# Substitutions in a minibinder against a bacterial LpdD-like protein

The target is a bacterial LpdD-like chaperone-like domain-containing protein: MQTPPINPETKTIVVKNGEGRYQITLTATLTGNGIIAQLLGGEKPHVGGVVLSVPRPSLTGEGISCDTWILPVPGHKDVEAARPVAEMICRVTQQTTVVAAGIHINQAENWELEIILNNCLAAAREMIDRSHCPKNH

The starting design is a 90-residue minibinder: NVNGAVSSEEFRIFLESAKKVYEQMLKEKGGNLMVYVPVDDFLAATRQEIKKENGYDLSKEQKEALREYLKERFGDSVLLTPEALKKLYQ

The two are predicted to dock like this:
């Protein structure tokens, strides 16, 4: 019996950021052609939507940009946090990026949503640094 | 007109070209999903359409004024759905 070839190694990076009800966890699996991630947290982690960012040459003629597709679960706004996270990862790493998101804070004020977003973006930056992907300038 | 940098006729041409680009991108990228395209890319595509159809390109001042016009309505990225097109005119 011949063993199949060993598939390319995948790497999973887990980043936690924030405290208490504002804690989020970004779990990212690096693949051969992209990054599959989940972004969960707050008081009631769940599934609120999926975001796909795909890199392409910028239409300005300089550098790499991306297009971002959104599939929200009806009634959920989780993709509002997931989109900038996916776009950052995609633009910086030049990797196709999927983010499934589910972050919930009961009766969140605008300033609390900003804390969550900043925690998410900080987690994304840490994940990018640990990924060792070539970075877009 | 937009802050004096863009005449009423130039703005009308911009809106016509932006609409054509919006509809083309929606057809090519949107389909059954919501898609965001960065404002700077959308503006670049619109400039190309203006140049193609009207023979001129925007000045640096006109580009910045129209960029701010777009950002006020869409933020940093243009959402492509049939319903969101009207933001271009608000």
């Amino acid at each position: 019996m011949q063993t199949p070839p060993i598939n390319p190694e995948t790497k999973t990076i887990v980043v936690k950021n924030g405290e208490g009800r504002y804690q989020i966890t970004l779990t990212a699996t690096l693949t051969g052609n992209g990054i599959i991630a989940q972004l969960l947290g707050g008081e009631k982690p769940h599934v609120g939507g999926v975001v796909l960012s795909v890199p392409r040459p910028s239409l300005t003629g300089e550098g790499i940009s991306c297009d971002t597709w959104i599939l929200p679960v009806p009634g959920h706004k989780d993709v509002e946090a997931a989109r900038p996270v996916a776009e950052m990862i995609c633009r910086v790493t030049q990797q196709t990026t999927v983010v499934a998101a589910g972050i919930h804070i009961n009766q969140a004020e605008n300033w609390e949503l900003e804390i969550i977003l900043n925690n998410c973006l900080a987690a994304a930056r840490e994940m990018i640094d640990r990924s060792h992907c070539p970075k877009n300038h | 007109n937009v802050n004096g940098a863009v005449s009423s006729e130039e703005f009308r041409i911009f809106l016509e070209s932006a609409k054509k680009v919006y509809e083309q991108m929606l057809k090519e990228k949107g389909g059954n999903l919501m898609v965001y395209v960065p404002v700077d890319d959308f503006l670049a595509a619109t400039r190309q359409e203006i140049k193609k159809e009207n023979g001129y390109d925007l000045s640096k001042e006109q580009k910045e004024a129209l960029r701010e016009y777009l950002k006020e309505r869409f933020g940093d990225s243009v959402l492509l759905t049939p319903e969101a097109l009207k933001k271009l005119y608000q």

The site on the target comprises the strand residues Arg56, Ser65 to Ile70 and Pro72, a loop carrying Ser58, Leu59 and Thr60, and the helical residues Arg83, Glu87 and Arg91. Every structure and every change in binding described here is computed, and none has been confirmed by measurement. Each step is compared with the reference, meaning the best design up to that point.

## Step 1: aspartate in place of Glu9, arginine in place of Gln48

Putting aspartate in place of Glu9 and arginine in place of Gln48 seems to enhance predicted affinity. The starting design cannot be placed reliably on the target, but this variant can. Arg48, in the binder's second helix, hydrogen-bonds to the backbone of target Leu59, while Asp9, in the first helix, makes no lasting contact. Arginine is a good donor to backbone carbonyls, though the two substitutions cannot be credited separately. Both are carried forward.

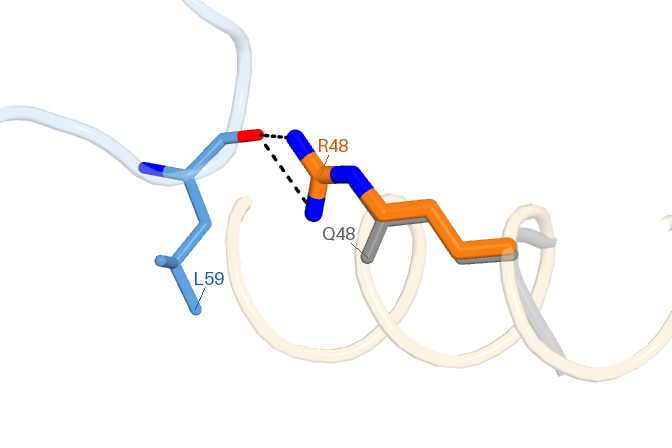
Arginine in place of Gln48 near target Leu59, with the old side chain gray, the new one orange and the target blue. The close-ups each come from a single predicted structure, whose polar contacts are dashed; the text follows the consensus of the predictions, so the two can differ.

## Step 2: alanine in place of Val37

The Ala37 mutant is expected to bind far less avidly than the reference. Val37, on the binder's first strand, only grazes target Arg56 and Asp67, yet with alanine no dependable binding mode emerges. Such light contacts hardly explain the loss; valine may instead be supporting the binder's own strand.

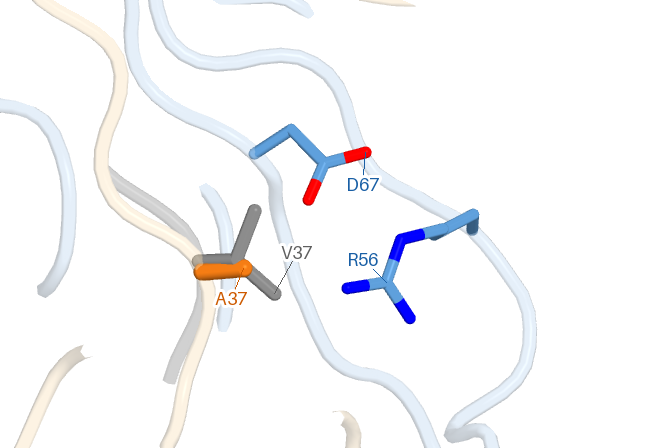
Alanine in place of Val37, with target Arg56 and Asp67.

## Step 3: tryptophan in place of Pro38

The Trp38 form is predicted to grip the target less tightly. Pro38, on the same strand, brushes target Arg56, Ser65 and Cys66, whereas the variant has no well-defined position. The indole may be too bulky here, or proline's restraint on the backbone may matter.

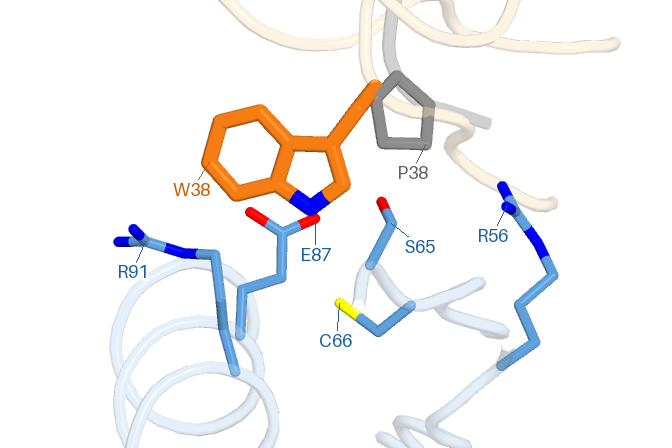
Tryptophan in place of Pro38, with target Arg56, Ser65, Cys66, Glu87 and Arg91.

## Step 4: threonine in place of Lys29

For the Thr29 variant, modelled binding deteriorates sharply. Lys29, in the first helix, lies against target Asp67 and forms a salt bridge with it, despite the nearby positive charge of target Arg56. Its backbone also hydrogen-bonds to target Trp69. Short, neutral threonine cannot supply that bridge, which may be why the binder no longer docks convincingly.

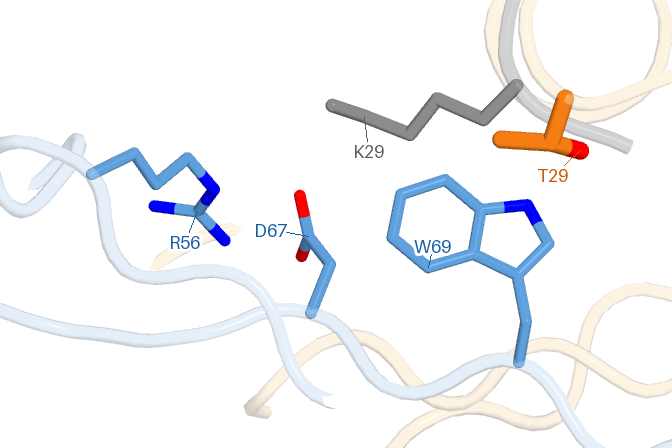
Threonine in place of Lys29, with target Arg56, Asp67 and Trp69.

## Step 5: asparagine in place of Asp41, glutamine in place of Arg48

Following the changes to Asn41 and Gln48, the computed complex is much less stable, and its geometry becomes uncertain. In the reference, Asp41 of the second helix forms a salt bridge with target Arg56, hydrogen-bonds to target Ser58, Ser65 and the Leu59 backbone, and rests against that leucine. Binder Arg48 also bonds to the Leu59 backbone. Both charges go at once, so this step cannot apportion the loss.

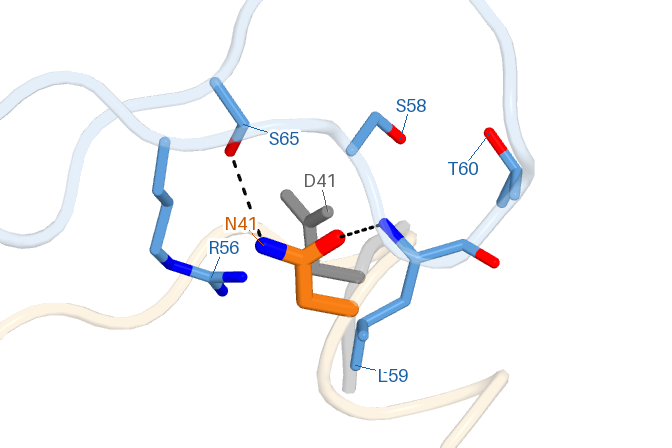
Asparagine in place of Asp41, with target Arg56, Ser58, Leu59, Thr60 and Ser65.

## Step 6: isoleucine in place of Val35

Isoleucine in place of Val35 seems to diminish predicted affinity. This strand valine sits against target Trp69, and one extra methylene leaves the binder without a clear placement. The chemistry is nearly the same, which suggests that space here is tight.

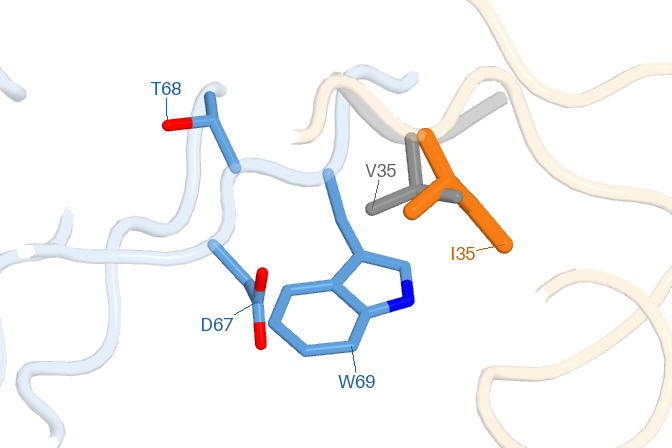
Isoleucine in place of Val35, with target Asp67, Thr68 and Trp69.

## Step 7: aspartate in place of Asn32

The Asp32 mutant should, by prediction, bind more avidly than the reference. Neither residue at this binder loop position touches the target consistently, so the contacts do not explain the gain. An effect on loop shape or longer-range electrostatics is possible. Asp32 joins the reference.

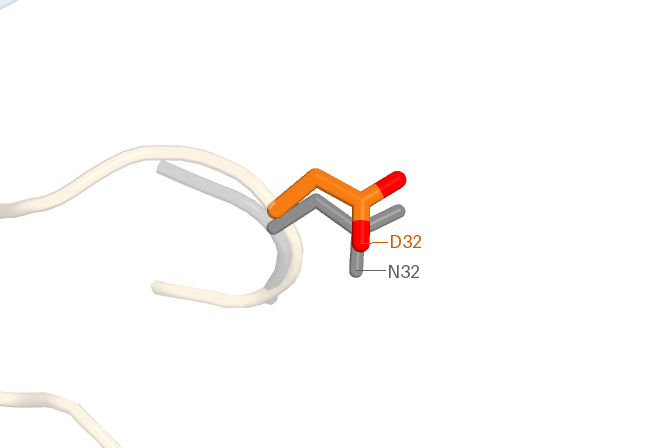
Aspartate in place of Asn32, with no target residue near enough to draw.

## Step 8: phenylalanine in place of Met34

The Phe34 form grips the target less tightly in the prediction. At this loop position, both residues pair backbone to backbone with target Ile70 and lie against target Ile70 and Pro72. The unchanged contacts leave the cause open, but flexible methionine may follow this hydrophobic surface better than a rigid ring.

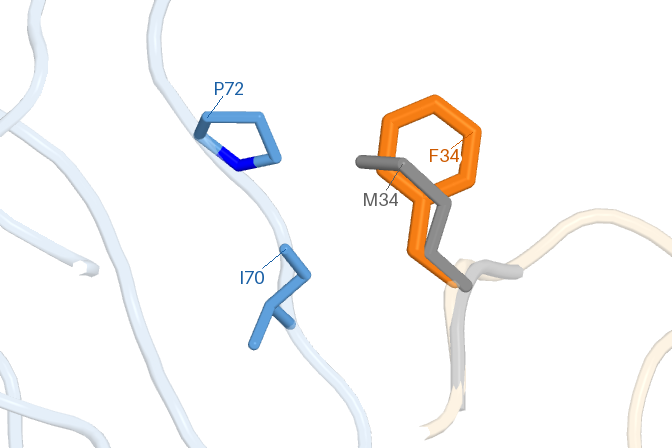
Phenylalanine in place of Met34, with target Ile70 and Pro72.

## Step 9: glycine in place of Leu33

For the Gly33 variant, predicted binding deteriorates. Leu33, in the same loop, leans on target Trp69, while glycine only skims target Ile70 and Leu71. The likely cost is lost hydrophobic cover for the indole, perhaps with a looser loop as well.

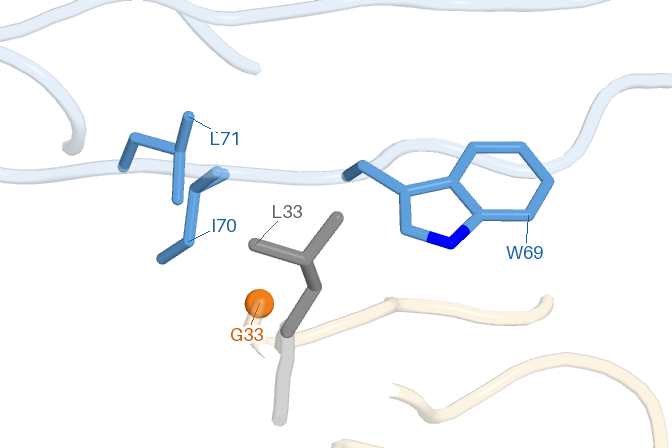
Glycine in place of Leu33, with target Trp69, Ile70 and Leu71.

## Step 10: asparagine in place of Asp41

Following the change to Asn41 alone, the modelled complex is far less stable. No trustworthy arrangement emerges even with binder Arg48 retained, so this half of step 5 is damaging by itself. Asparagine has nearly the shape of aspartate but no charge. That points to a need for the carboxylate, which can pair with target Arg56 while accepting hydrogen bonds from target Ser58, Ser65 and the Leu59 backbone.

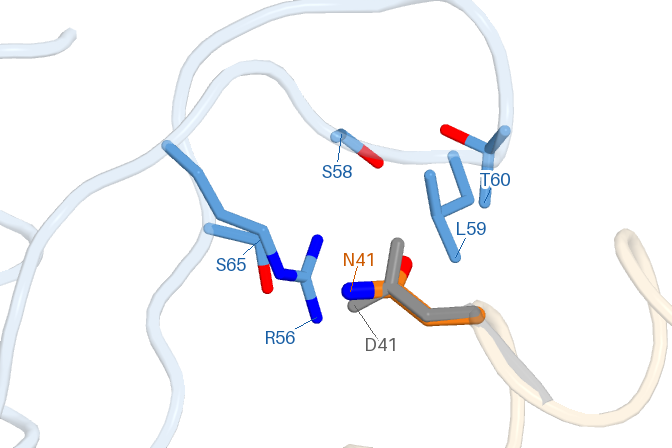
Asparagine in place of Asp41, laid onto the earlier design's pose, with target Arg56, Ser58, Leu59, Thr60 and Ser65.

## Step 11: arginine in place of Leu26

Arginine in place of Leu26 seems to enhance predicted affinity greatly. Neither side chain at this first-helix position keeps a contact with the target. However, binder Lys29, about one turn along, now also packs against target Trp69. The benefit may therefore be indirect, through a better-seated helix, although that contact may not account for all of it. Arg26 is carried forward.

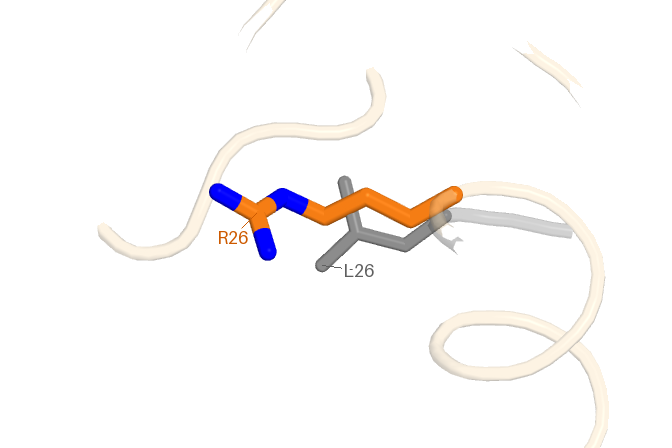
Arginine in place of Leu26, with no target residue near enough to draw.

## Step 12: glutamine in place of Asp41

The Gln41 mutant is expected to bind much less avidly than the reference. Asp41 now packs against target Arg56 as well as Leu59, alongside its salt bridge and hydrogen bonds, and with glutamine the binder's position is unresolved. A longer neutral amide fails as the shorter one does, strengthening the inference that charge matters here.

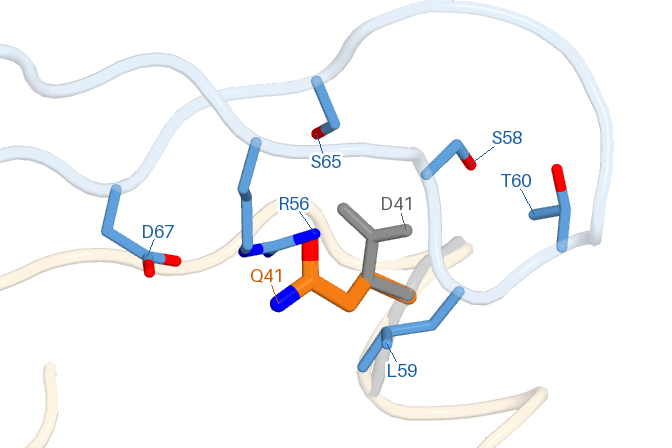
Glutamine in place of Asp41, laid onto the earlier design's pose, with target Arg56, Ser58, Leu59, Thr60, Ser65 and Asp67.

## Step 13: arginine in place of Lys29, tryptophan in place of Tyr36

The form with Arg29 and Trp36 is predicted to grip far less tightly. Arginine keeps lysine's contacts with target Asp67 and Trp69 and remains near the like charge of target Arg56. Tryptophan, on the binder's strand, keeps tyrosine's backbone pairing with target Thr68 and its packing against target Ile70 and Arg83. Nothing in these contacts explains the drop. Either larger side chain might fit poorly, and neither can be singled out.

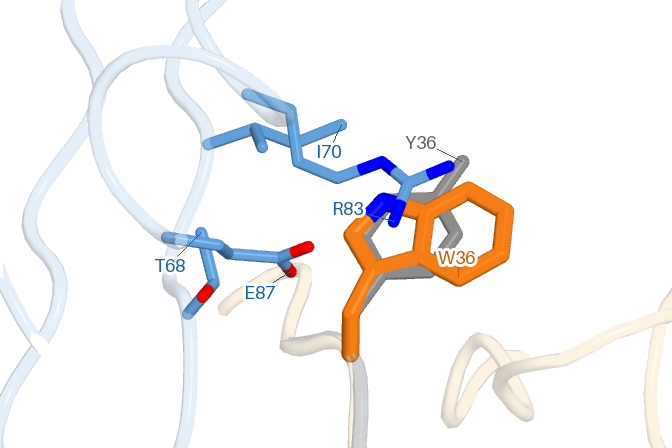
Tryptophan in place of Tyr36, with target Thr68, Ile70, Arg83 and Glu87.

## Step 14: alanine in place of Val37

For the Ala37 variant, now built with Arg26 and Asp32, computed binding again deteriorates sharply. This time the binder can be placed, and alanine grazes target Arg56 and Asp67 as valine does. However, binder Asp41 loses its packing against target Arg56. Valine, which favors strands, may help hold the neighboring interface in shape.

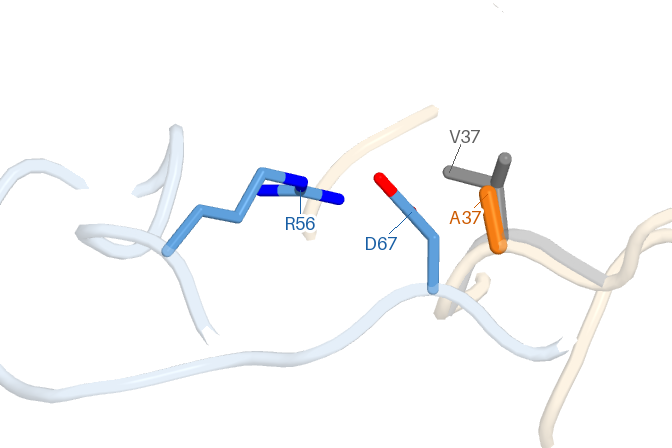
Alanine in place of Val37, with target Arg56 and Asp67.

## Step 15: glutamate in place of Ser8

Following the change to Glu8, the predicted complex is about equally stable. Neither residue, early in the first helix, engages the target steadily, which fits the indifference to added length and charge. The reference keeps Ser8.

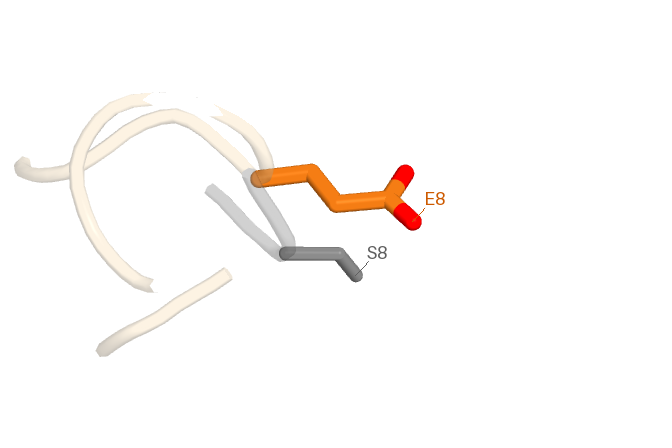
Glutamate in place of Ser8, with no target residue near enough to draw.

## Step 16: leucine in place of Ala44

Leucine in place of Ala44 seems to diminish modelled affinity severely. Both side chains reach from the second helix to target Leu59 and Thr60. With leucine, though, binder Asp41 loses its packing against target Arg56 and its hydrogen bond to target Ser58. The extra bulk probably wedges the helix away from the target loop.

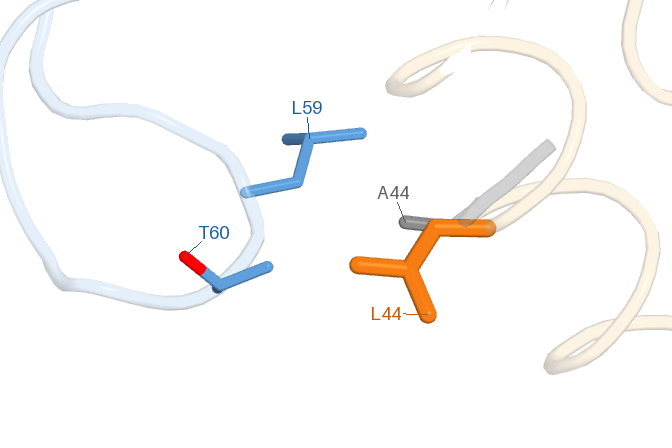
Leucine in place of Ala44, with target Leu59 and Thr60.

## Step 17: asparagine in place of Tyr36

The Asn36 mutant is expected to bind far less avidly than the reference. The backbone bond to target Thr68 and the contact with target Arg83 survive, but packing against target Ile70 disappears. A small polar amide presumably cannot cover that hydrophobic side chain as the tyrosine ring does.

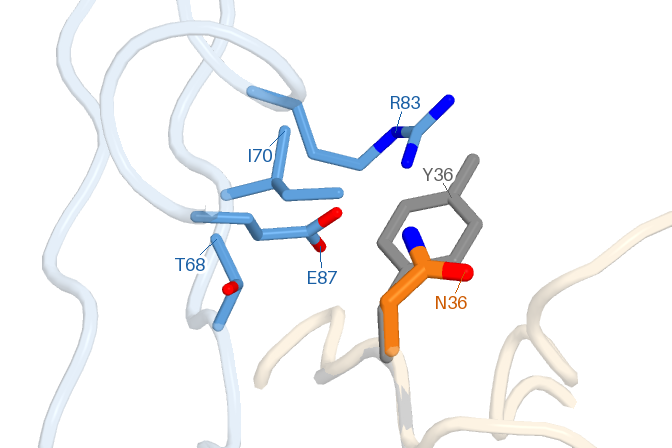
Asparagine in place of Tyr36, with target Thr68, Ile70, Arg83 and Glu87.

## The final design and what the target wants

The best design is the one from step 11, predicted to bind far better than the start and with a confidently modelled interface. It carries aspartate in place of Glu9, arginine in place of Leu26, aspartate in place of Asn32 and arginine in place of Gln48.

Its sequence is: NVNGAVSSDEFRIFLESAKKVYEQMRKEKGGDLMVYVPVDDFLAATRREIKKENGYDLSKEQKEALREYLKERFGDSVLLTPEALKKLYQ

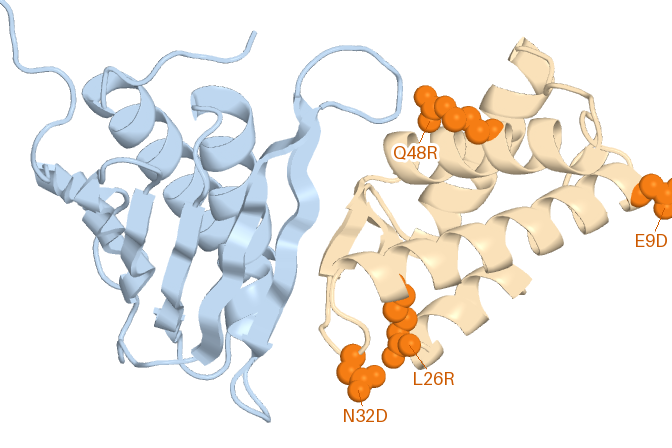
The final complex, with the target pale blue, the binder pale orange and the side chains that differ from the start as orange spheres.

The predictions favor a binder that pairs its backbone with target Ile70 and Thr68 through positions 34 and 36, and covers that strand with well-fitted side chains. These are binder Leu33 and Val35 against target Trp69, binder Met34 against target Ile70 and Pro72, and binder Tyr36 against target Ile70 and Arg83. They disfavor more bulk at 34 or 35 and small residues at 33 or 36. Binder Val37 and Pro38 also appear worth keeping, lightly as they touch.

Among the polar contacts, the predictions favor aspartate at binder position 41, facing target Arg56 and the nearby serines, and strongly disfavor neutral amides there. They prefer a small residue at 44, against the target loop, and lysine over threonine at 29, opposite target Asp67. Binder Arg48 adds a bond to the target Leu59 backbone, though it is never tested alone. Finally, they favor binder Arg26 and Asp32, neither of which makes a steady contact, so positions beside the interface deserve attention too.